# Reading the interface between a minibinder and a bacterial PIN domain

The starting design is a 67-residue minibinder that lays its first helix across its target, a bacterial PIN domain-containing protein. Its N-terminal loop and third helix make further contacts.

Starting design: QRPTEQSRLKLDIRLLIAIGQGSPNARARAEINRIVAELRREGDLTVAILRRFFARVKAALEKYAGQ

Target: MNIVDANIILRYLLSDNDELTQKAALLIENEDIFVPNEVIAEIVYVLQKVYKISNKEICRALRELFDYDNIQVYDKQVIFEALQTYSTIKIDFVDSLLLAYKNVRNHEVYSFDKQLIQLLTR

Co-folded model of the target and the binder:
């Protein structure tokens, strides 16, 4: 199992044709890779805060990326639900992920965050 | 199915266009929108065509960086 950090993915998505981008592309296109939730959260943060990409475009790009057979995430149904929520309401990605675990997998989720409590109890 | 250079370039170009269309600089937005219009007129999006458009969008973003 080949785990990648956020910078591997970010170079793949946003850098031009330099040596490091080509190495990232070779890895992502030819190997079975695993992107852990913490890496996904960092990718989302950087795309939103550094590159100022809208939540809707982040959702669209990451859904396309994670839909490839060789790019694995812990729970694709949870990740896609989290991205959908992230794209439609004002919520940070980690909170959308917690909400998705409740809605998709019926986990009990506890929080002191007022907005998240309201979403968990709907 | 695995990503290819073609699918990567399509994904990357779309993200870069989104950055440019969100620019506060009207000249940057106008140049990006002109590139988008030209890209929409392309029939087959071969790797060669996508490489050219990727380079054009990237150059436009760099030209207006910090403006």
């Amino acid at each position: 199992m080949n785990i990648v950090d956020a910078n591997i993915i970010l170079r793949y998505l946003l850098s031009d044709n330099d040596e490091l981008t080509q190495k990232a592309a070779l890895l992502i296109e030819n190997e079975d890779i695993f992107v852990p939730n913490e890496v996904i959260a960092e990718i989302v943060y950087v795309l939103q805060k550094v590159y100022k990409i809208s939540n809707k475009e982040i959702c669209r790009a990451l859904r396309e990326l994670f839909d490839y057979d060789n790019i694995q995430v812990y729970d694709k149904q949870v990740i896609f639900e989290a991205l959908q929520t992230y794209s439609t309401i004002k919520i940070d990605f980690v909170d959308s992920l917690l909400l998705a675990y409740k809605n998709v997998r019926n986990h009990e989720v506890y929080s002191f965050d007022k907005q998240l409590i309201q979403l968990l109890t709907r | 199915q695995r990503p290819t250079e073609q699918s990567r370039l399509k994904l990357d170009i779309r993200l870069l266009i989104a950055i440019g269309q969100g620019s506060p600089n009207a000249r940057a937005r106008a140049e990006i929108n002109r590139i988008v219009a030209e890209l929409r007129r392309e029939g087959d999006l071969t790797v060669a065509i996508l490489r050219r458009f990727f380079a054009r969008v990237k150059a436009a973003l760099e030209k207006y960086a910090g403006q």

All structures and effects described here come from computation and interface scoring, not from experiment.

In the binder's opening loop, Q1 hydrogen-bonds to target D69, R2 forms a salt bridge with target D32, and P3 rests on target I28, E29 and Y68. On helix 1, S7 hydrogen-bonds to target Y68 and R8 pairs with target E29. Binder L11, L15 and I19 cover a hydrophobic stretch that includes target L13, A61, I53 and Y51. Helix 3 brings F54 and K58 up to the target loop around D16.

Each step mutates the parent sequence, meaning the best design so far. Mutations always refer to binder residues.

## The opening loop and helix 1

Q: In step 1, what happens when Q1R, E5Y, R8V and K58L are made together?

A: The variant scores far below the parent sequence. It cannot be placed reliably on the target, so only the old contacts offer clues. Valine cannot reproduce the salt bridge from binder R8 to target E29, and leucine lacks the amine that binder K58 presents near target L14 and D16. Binder Q1 bonds through its backbone and E5 only grazes the target, so these may matter less, but the four effects cannot be separated.

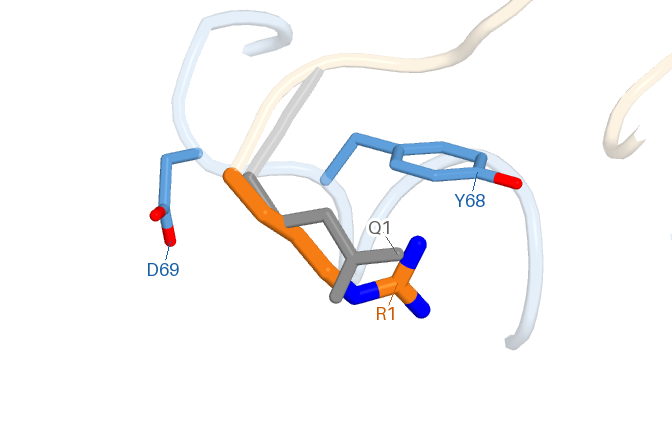
Q1R beside target Y68 and D69, with the old side chain gray, the new one orange and target residues blue. In every panel, a dashed line is a polar contact in that particular model; the description keeps to bonds found in a majority of the models.

Q: Step 2 tries R14Q. How does the interface respond to losing this positive charge?

A: The mutation is predicted to be neutral, and the parent sequence stays. Binder R14 lies against target R60, putting two positive charges close together. Glutamine keeps the packing and replaces the repulsion with a hydrogen bond. That looks favorable, and the contacts do not explain why it brings no gain.

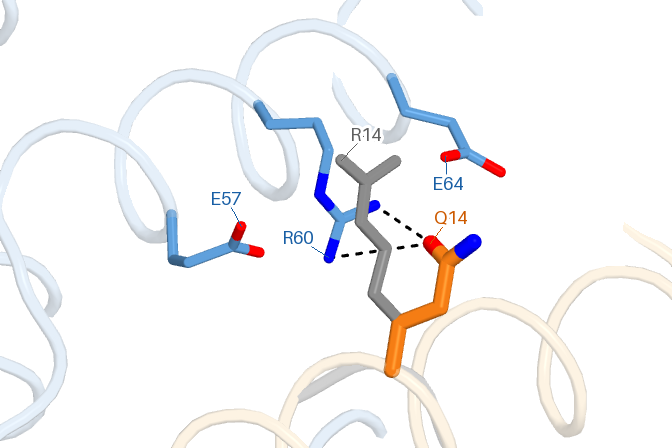
R14Q near target E57, R60 and E64.

Q: How does the combination of T4N, D12I, R14T and L15Y fare in step 3?

A: The modelled interaction gets much weaker. No dependable arrangement of the complex emerges. In the parent sequence, L15 nestles among target L13, L14, I53 and A61, where a larger, hydroxyl-bearing tyrosine may fit poorly. However, binder D12 also touches target L13, R14 meets target R60, and T4 lies at the interface's edge, so the blame may be shared.

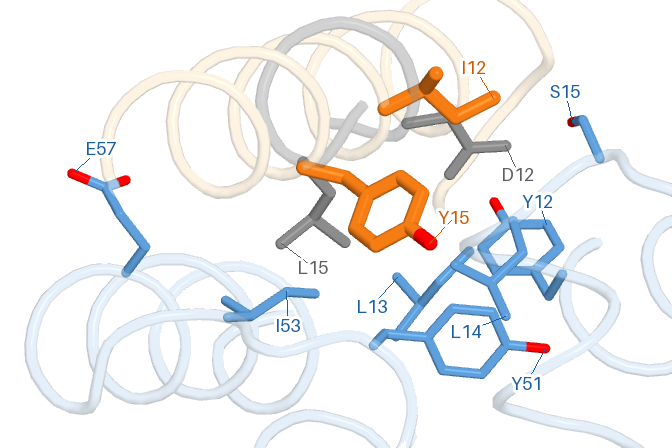
L15Y and D12I with target Y12, L13, L14, Y51 and I53.

Q: What do R8Q and L11F do in step 4?

A: The pair is predicted to be strongly deleterious. The binder's position becomes uncertain. Glutamine gives up the charge that binder R8 offers target E29, while phenylalanine puts a rigid ring where binder L11 fits against target L13, A61 and L65. Either change could be responsible.

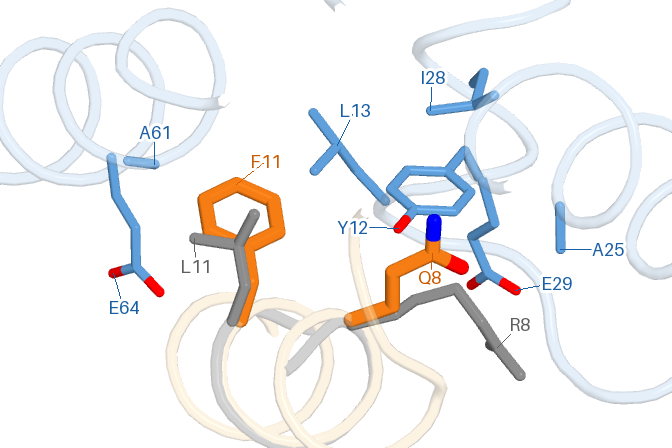
L11F and R8Q laid onto the earlier design's pose, near target Y12, L13, E29 and A61.

Q: Step 5 makes L11V alone. What comes of exchanging one aliphatic side chain for another?

A: The result is far inferior by the score, and again the binder has no well-defined placement. Valine is shorter, branches closer to the backbone and is less comfortable in a helix. It probably cannot fill the space against target L13 and A61 as leucine does, which suggests that shape matters here as well as hydrophobicity.

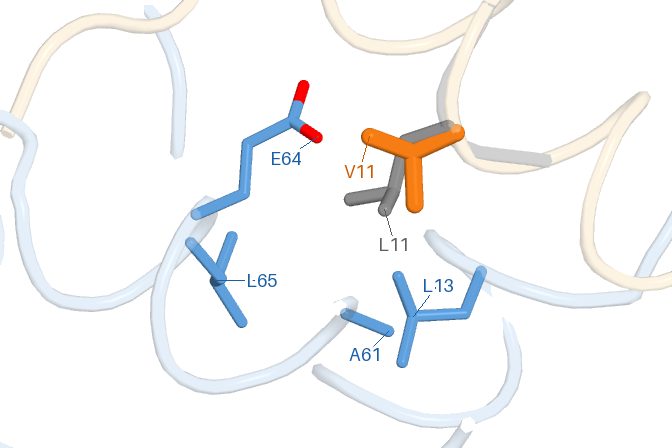
L11V laid onto the earlier design's pose, near target L13, A61, E64 and L65.

Q: What does D12N, which turns an acid into an amide, do in step 6?

A: The modelled interaction gets much stronger, and D12N enters the parent sequence. Aspartate merely rests against target L13, whereas asparagine hydrogen-bonds to the backbone of target Y12 and L13. The two side chains are nearly the same size, but the amide can donate hydrogen bonds to backbone carbonyls and is easier to bury than a charge. This apparently outweighs the loss of contact between binder L11 and target L65.

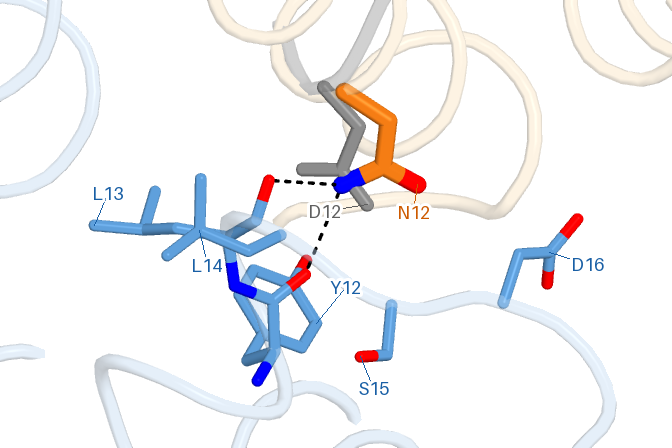
D12N beside the target segment from Y12 to D16.

Q: Step 7 combines Q1K, P3V, S7N and N12Q. How does it compare with the new parent sequence?

A: It scores far below it. Binder K1 gains a salt bridge to target D67, but V3 misses target I28, and N7 touches target Y68 without the former hydrogen bond. Binder Q12 keeps the bond to target Y12 and reaches target S15, yet gives up the bond to target L13. Binder R2 also loses its bond to target E31, and R8 leaves target A25. The new salt bridge evidently cannot offset these scattered losses.

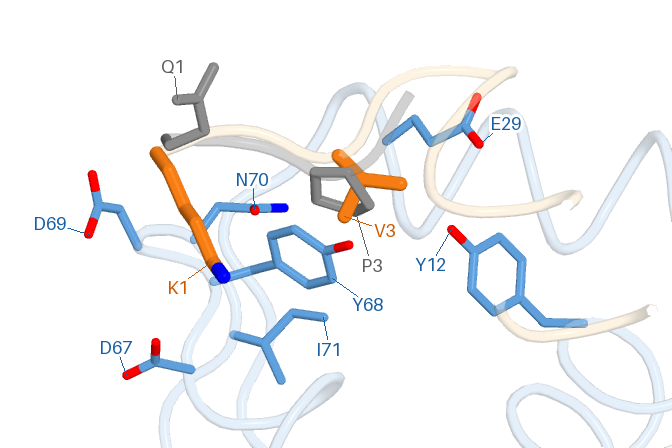
P3V and Q1K with target E29, D67, Y68 and D69.

Q: In step 8, S7N is paired with G66N. What is the effect?

A: The modelled interaction gets weaker. Binder N7 both hydrogen-bonds to target Y68 and leans on it, while position 66 has no lasting contact in either form. Binder R2 and R14 even gain contacts, with target N30 and E57 respectively. The contacts therefore do not account for the decline, and either mutation could cause it.

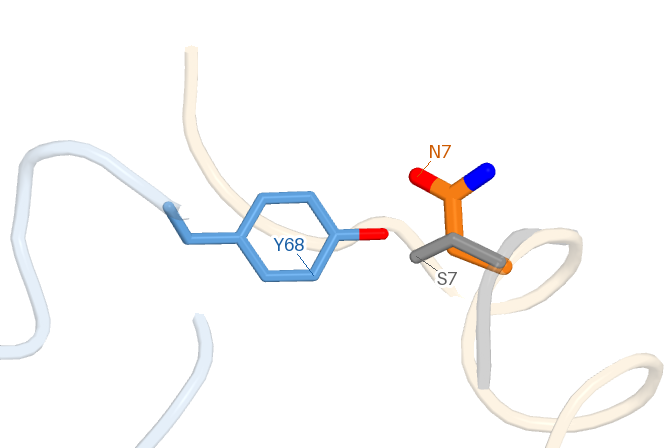
S7N beside target Y68.

Q: Step 9 tries R8M. How does a long but uncharged side chain do here?

A: R8M is predicted to be strongly deleterious. Methionine still lies against target Y12, but loses both the contact with target A25 and the salt bridge to target E29. Arginine seems to do two jobs, packing with its stem and pairing with its charged tip. This also fits steps 1 and 4, which both remove it.

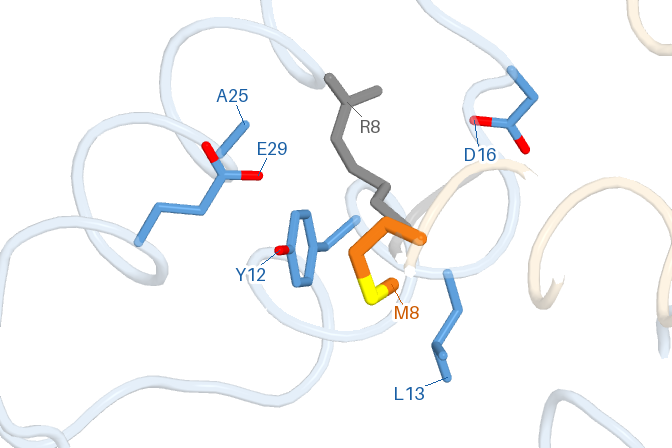
R8M near target Y12, A25 and E29.

Q: What happens with N12H in step 10?

A: This variant falls far below the parent sequence in score. Histidine hydrogen-bonds to the backbone of target L13 and L14 and presses on target L13 through S15, but the bond to target Y12 disappears. The ring may be too bulky to reproduce asparagine's geometry, so touching more of the target need not mean fitting it better.

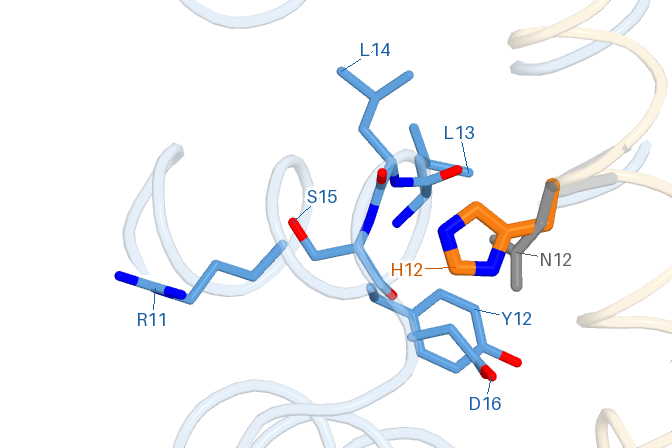
N12H beside the target segment from R11 to D16.

Q: How does an aromatic ring fare when step 11 introduces R14Y?

A: The score is essentially unchanged, and R14 stays. In the current parent sequence, this arginine has a salt bridge to target E64 as well as its close approach to target R60. Tyrosine loses the bridge and only brushes R60, while binder N12 gains contact with target S15. Removing an attraction and a repulsion together plausibly evens out.

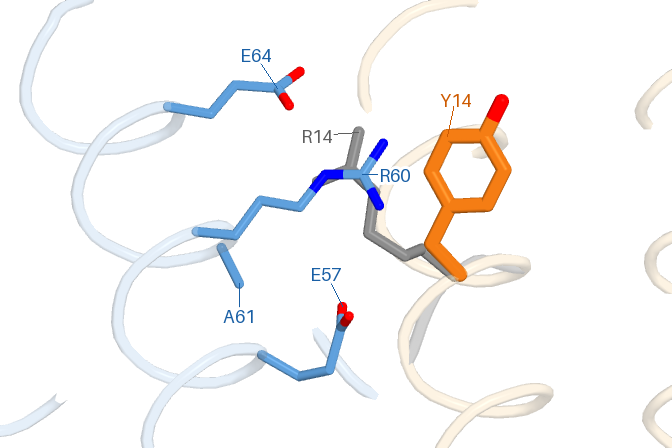
R14Y near target E57, R60, A61 and E64.

## Around the target's Y12 to D16 segment

Q: What is the effect of L9F with K58Q in step 12?

A: The pair is inferior to the parent sequence by the score. Binder L9 has no persistent contact, and F9 now reaches target D16. Meanwhile, Q58 loses the light touch that lysine has on that same aspartate. Offering an acidic residue a nonpolar ring while withdrawing a nearby positive charge is probably a poor trade, though neither mutation is tested alone.

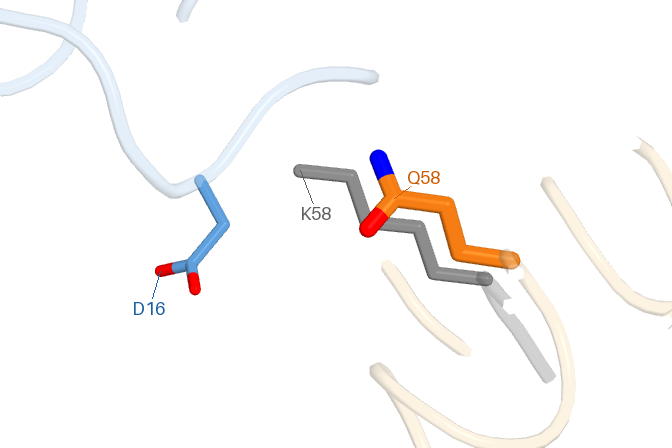
K58Q near target D16.

Q: Step 13 brings N12L and L16G. How does the design respond?

A: Its modelled interaction gets much weaker. Binder L12 lies against target L13 and L14, but its side chain cannot hydrogen-bond to their backbone. Glycine at position 16 removes a faint contact with target L14 and may loosen helix 1. Losing asparagine is a likely cause given step 10, although glycine could contribute.

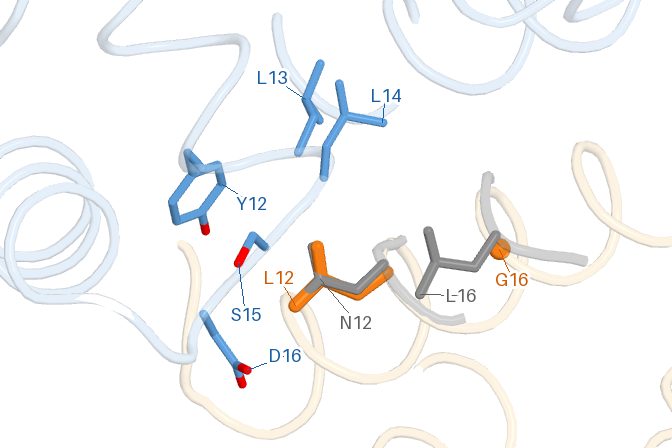
N12L and L16G beside the target segment from Y12 to D16.

Q: What does the large side chain of P3W do in step 14?

A: It is predicted to be highly deleterious. Tryptophan keeps contact with target E29 and Y68 but trades target I28 for Y12. Next door, binder R2 loses its hydrogen bond to target E31, its salt bridge with target D32 and its packing against target N70. The bulky ring seems to dislodge the opening loop, and closer contact between binder K58 and target D16 does not compensate.

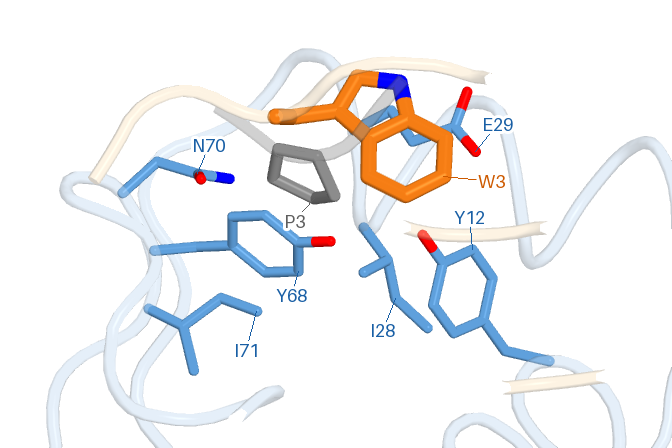
P3W among target Y12, I28, E29, Y68 and N70.

## Helix 3 and the far end of helix 1

Q: Step 15 changes helix 3 with R51H and F54M. What follows?

A: The variant scores above the parent sequence, and both mutations are carried forward. Their own contacts explain little: position 51 has no stable contact before or after, and M54 touches target S15 more lightly than phenylalanine does. Elsewhere, binder P3 reaches target I71, N12 settles against target S15, and K58 hydrogen-bonds to that serine's backbone. A small adjustment in how the binder sits may be responsible.

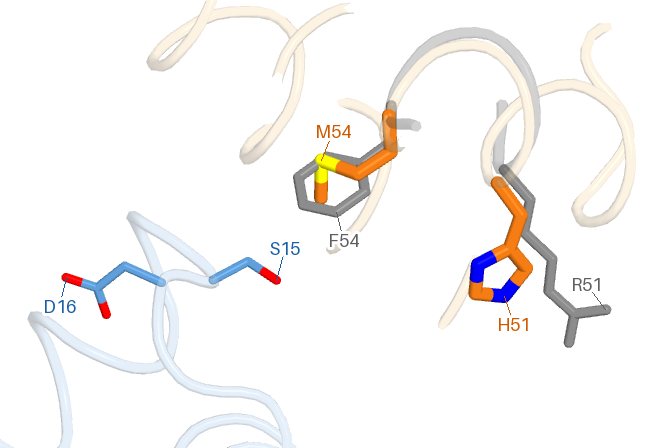
F54M and R51H with target S15 and D16.

Q: What does the added hydroxyl of F53Y do in step 16?

A: The prediction is neutral, so the parent sequence keeps F53. Neither ring makes sustained contact with the target, which presumably leaves the hydroxyl little to contribute at the interface.

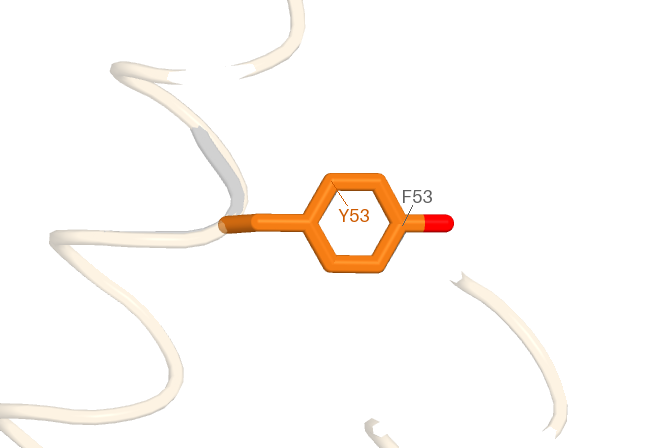
F53Y, with no target residue close enough to be drawn.

Q: Step 17 shortens two side chains through R14G and I19V. How does it fare?

A: The modelled interaction gets weaker. Binder V19 still meets target Y51 and I53, while G14 loses the salt bridge to target E64 and most contact with target R60. Since glutamine and tyrosine are tolerated at position 14, the lost bridge alone is an unlikely explanation. Glycine may destabilize the helix, or valine may fill its site less well.

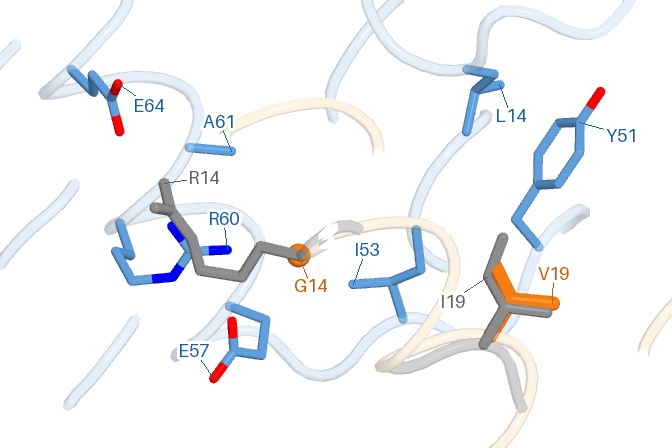
I19V and R14G with target Y51, I53, R60 and E64.

Q: What do S23Q, R40K, L50F and A55Q do together in step 18?

A: They are predicted to be beneficial, and all four join the parent sequence. Three previously unengaged positions now reach the target. Binder Q23 hydrogen-bonds to the backbone of target Y51 and lies along target K52, F50 rests on target S15, and Q55 bonds to the backbone of target D16. Binder K40 stays out of contact.

Nearby, target S15 gains a hydrogen bond from binder N12 in place of packing and loses its bonds with binder K58, while binder A18 meets target I53. Longer side chains appear to widen the interface, but no single mutation can take the credit.

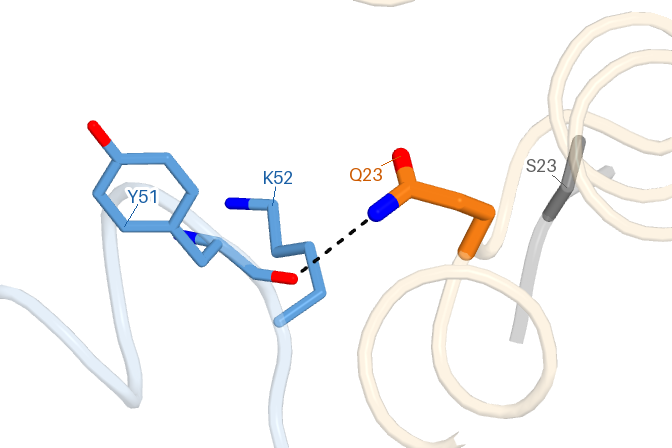
S23Q beside target Y51 and K52.

Q: In step 19, what does G22R do at the end of helix 1?

A: It scores level with the parent sequence and is not kept. Glycine only skims target K52, whereas arginine lies against target S54, and binder R8 gains a hydrogen bond to target S15. These additions may be too exposed to repay the cost of ordering a long, flexible side chain.

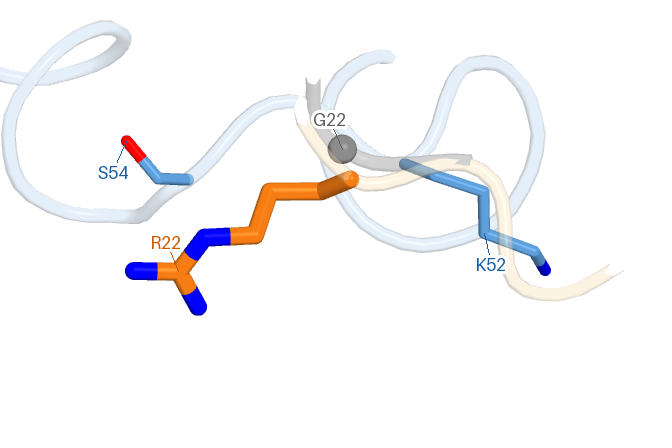
G22R near target K52 and S54.

## The whole interface

The best design is the one from step 18, which scores far above the start. It carries D12N, S23Q, R40K, L50F, R51H, F54M and A55Q.

Final design: QRPTEQSRLKLNIRLLIAIGQGQPNARARAEINRIVAELKREGDLTVAIFHRFMQRVKAALEKYAGQ

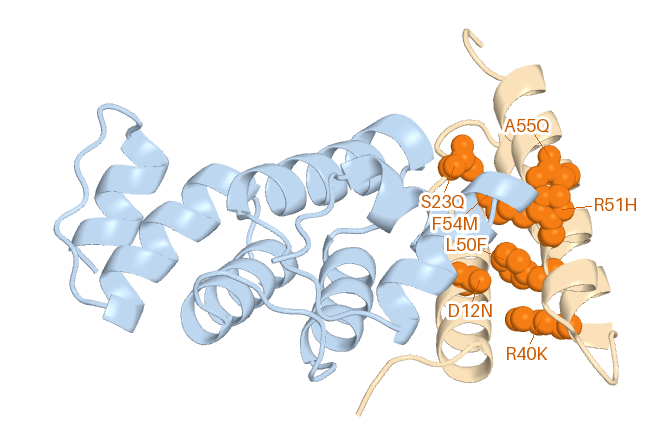
The whole final complex, with the target pale blue, the binder pale orange and the side chains that differ from the start as orange spheres.

What does this target want from a binder? The predictions favor a helix that combines close hydrophobic fit with precisely placed polar groups. The clearest preferences are for asparagine at binder position 12, bonding to the backbone of target Y12 and L13; arginine at 8, pairing with target E29; and leucine at 11, against target L13 and A61. Compact proline at 3 is also favored, apparently helping binder R2 stay on target D32. Binder S7, L15 and I19 seem worth keeping, although they are only changed alongside other residues.

Around this core, the predictions favor, as a group, glutamines at binder positions 23 and 55 that reach the target backbone and phenylalanine at 50 against target S15. Binder H51 and M54 are favored as a pair, and in the final design they lie along target D16 to D18. Positions 14, 22 and 53 allow some variation.

The predictions argue against removing the charge at binder position 8, shortening 11, putting a bulky ring at 3, or giving 12 an acid or a ring. With less certainty, they also disfavor a purely nonpolar side chain at 12 and new glycines within helix 1.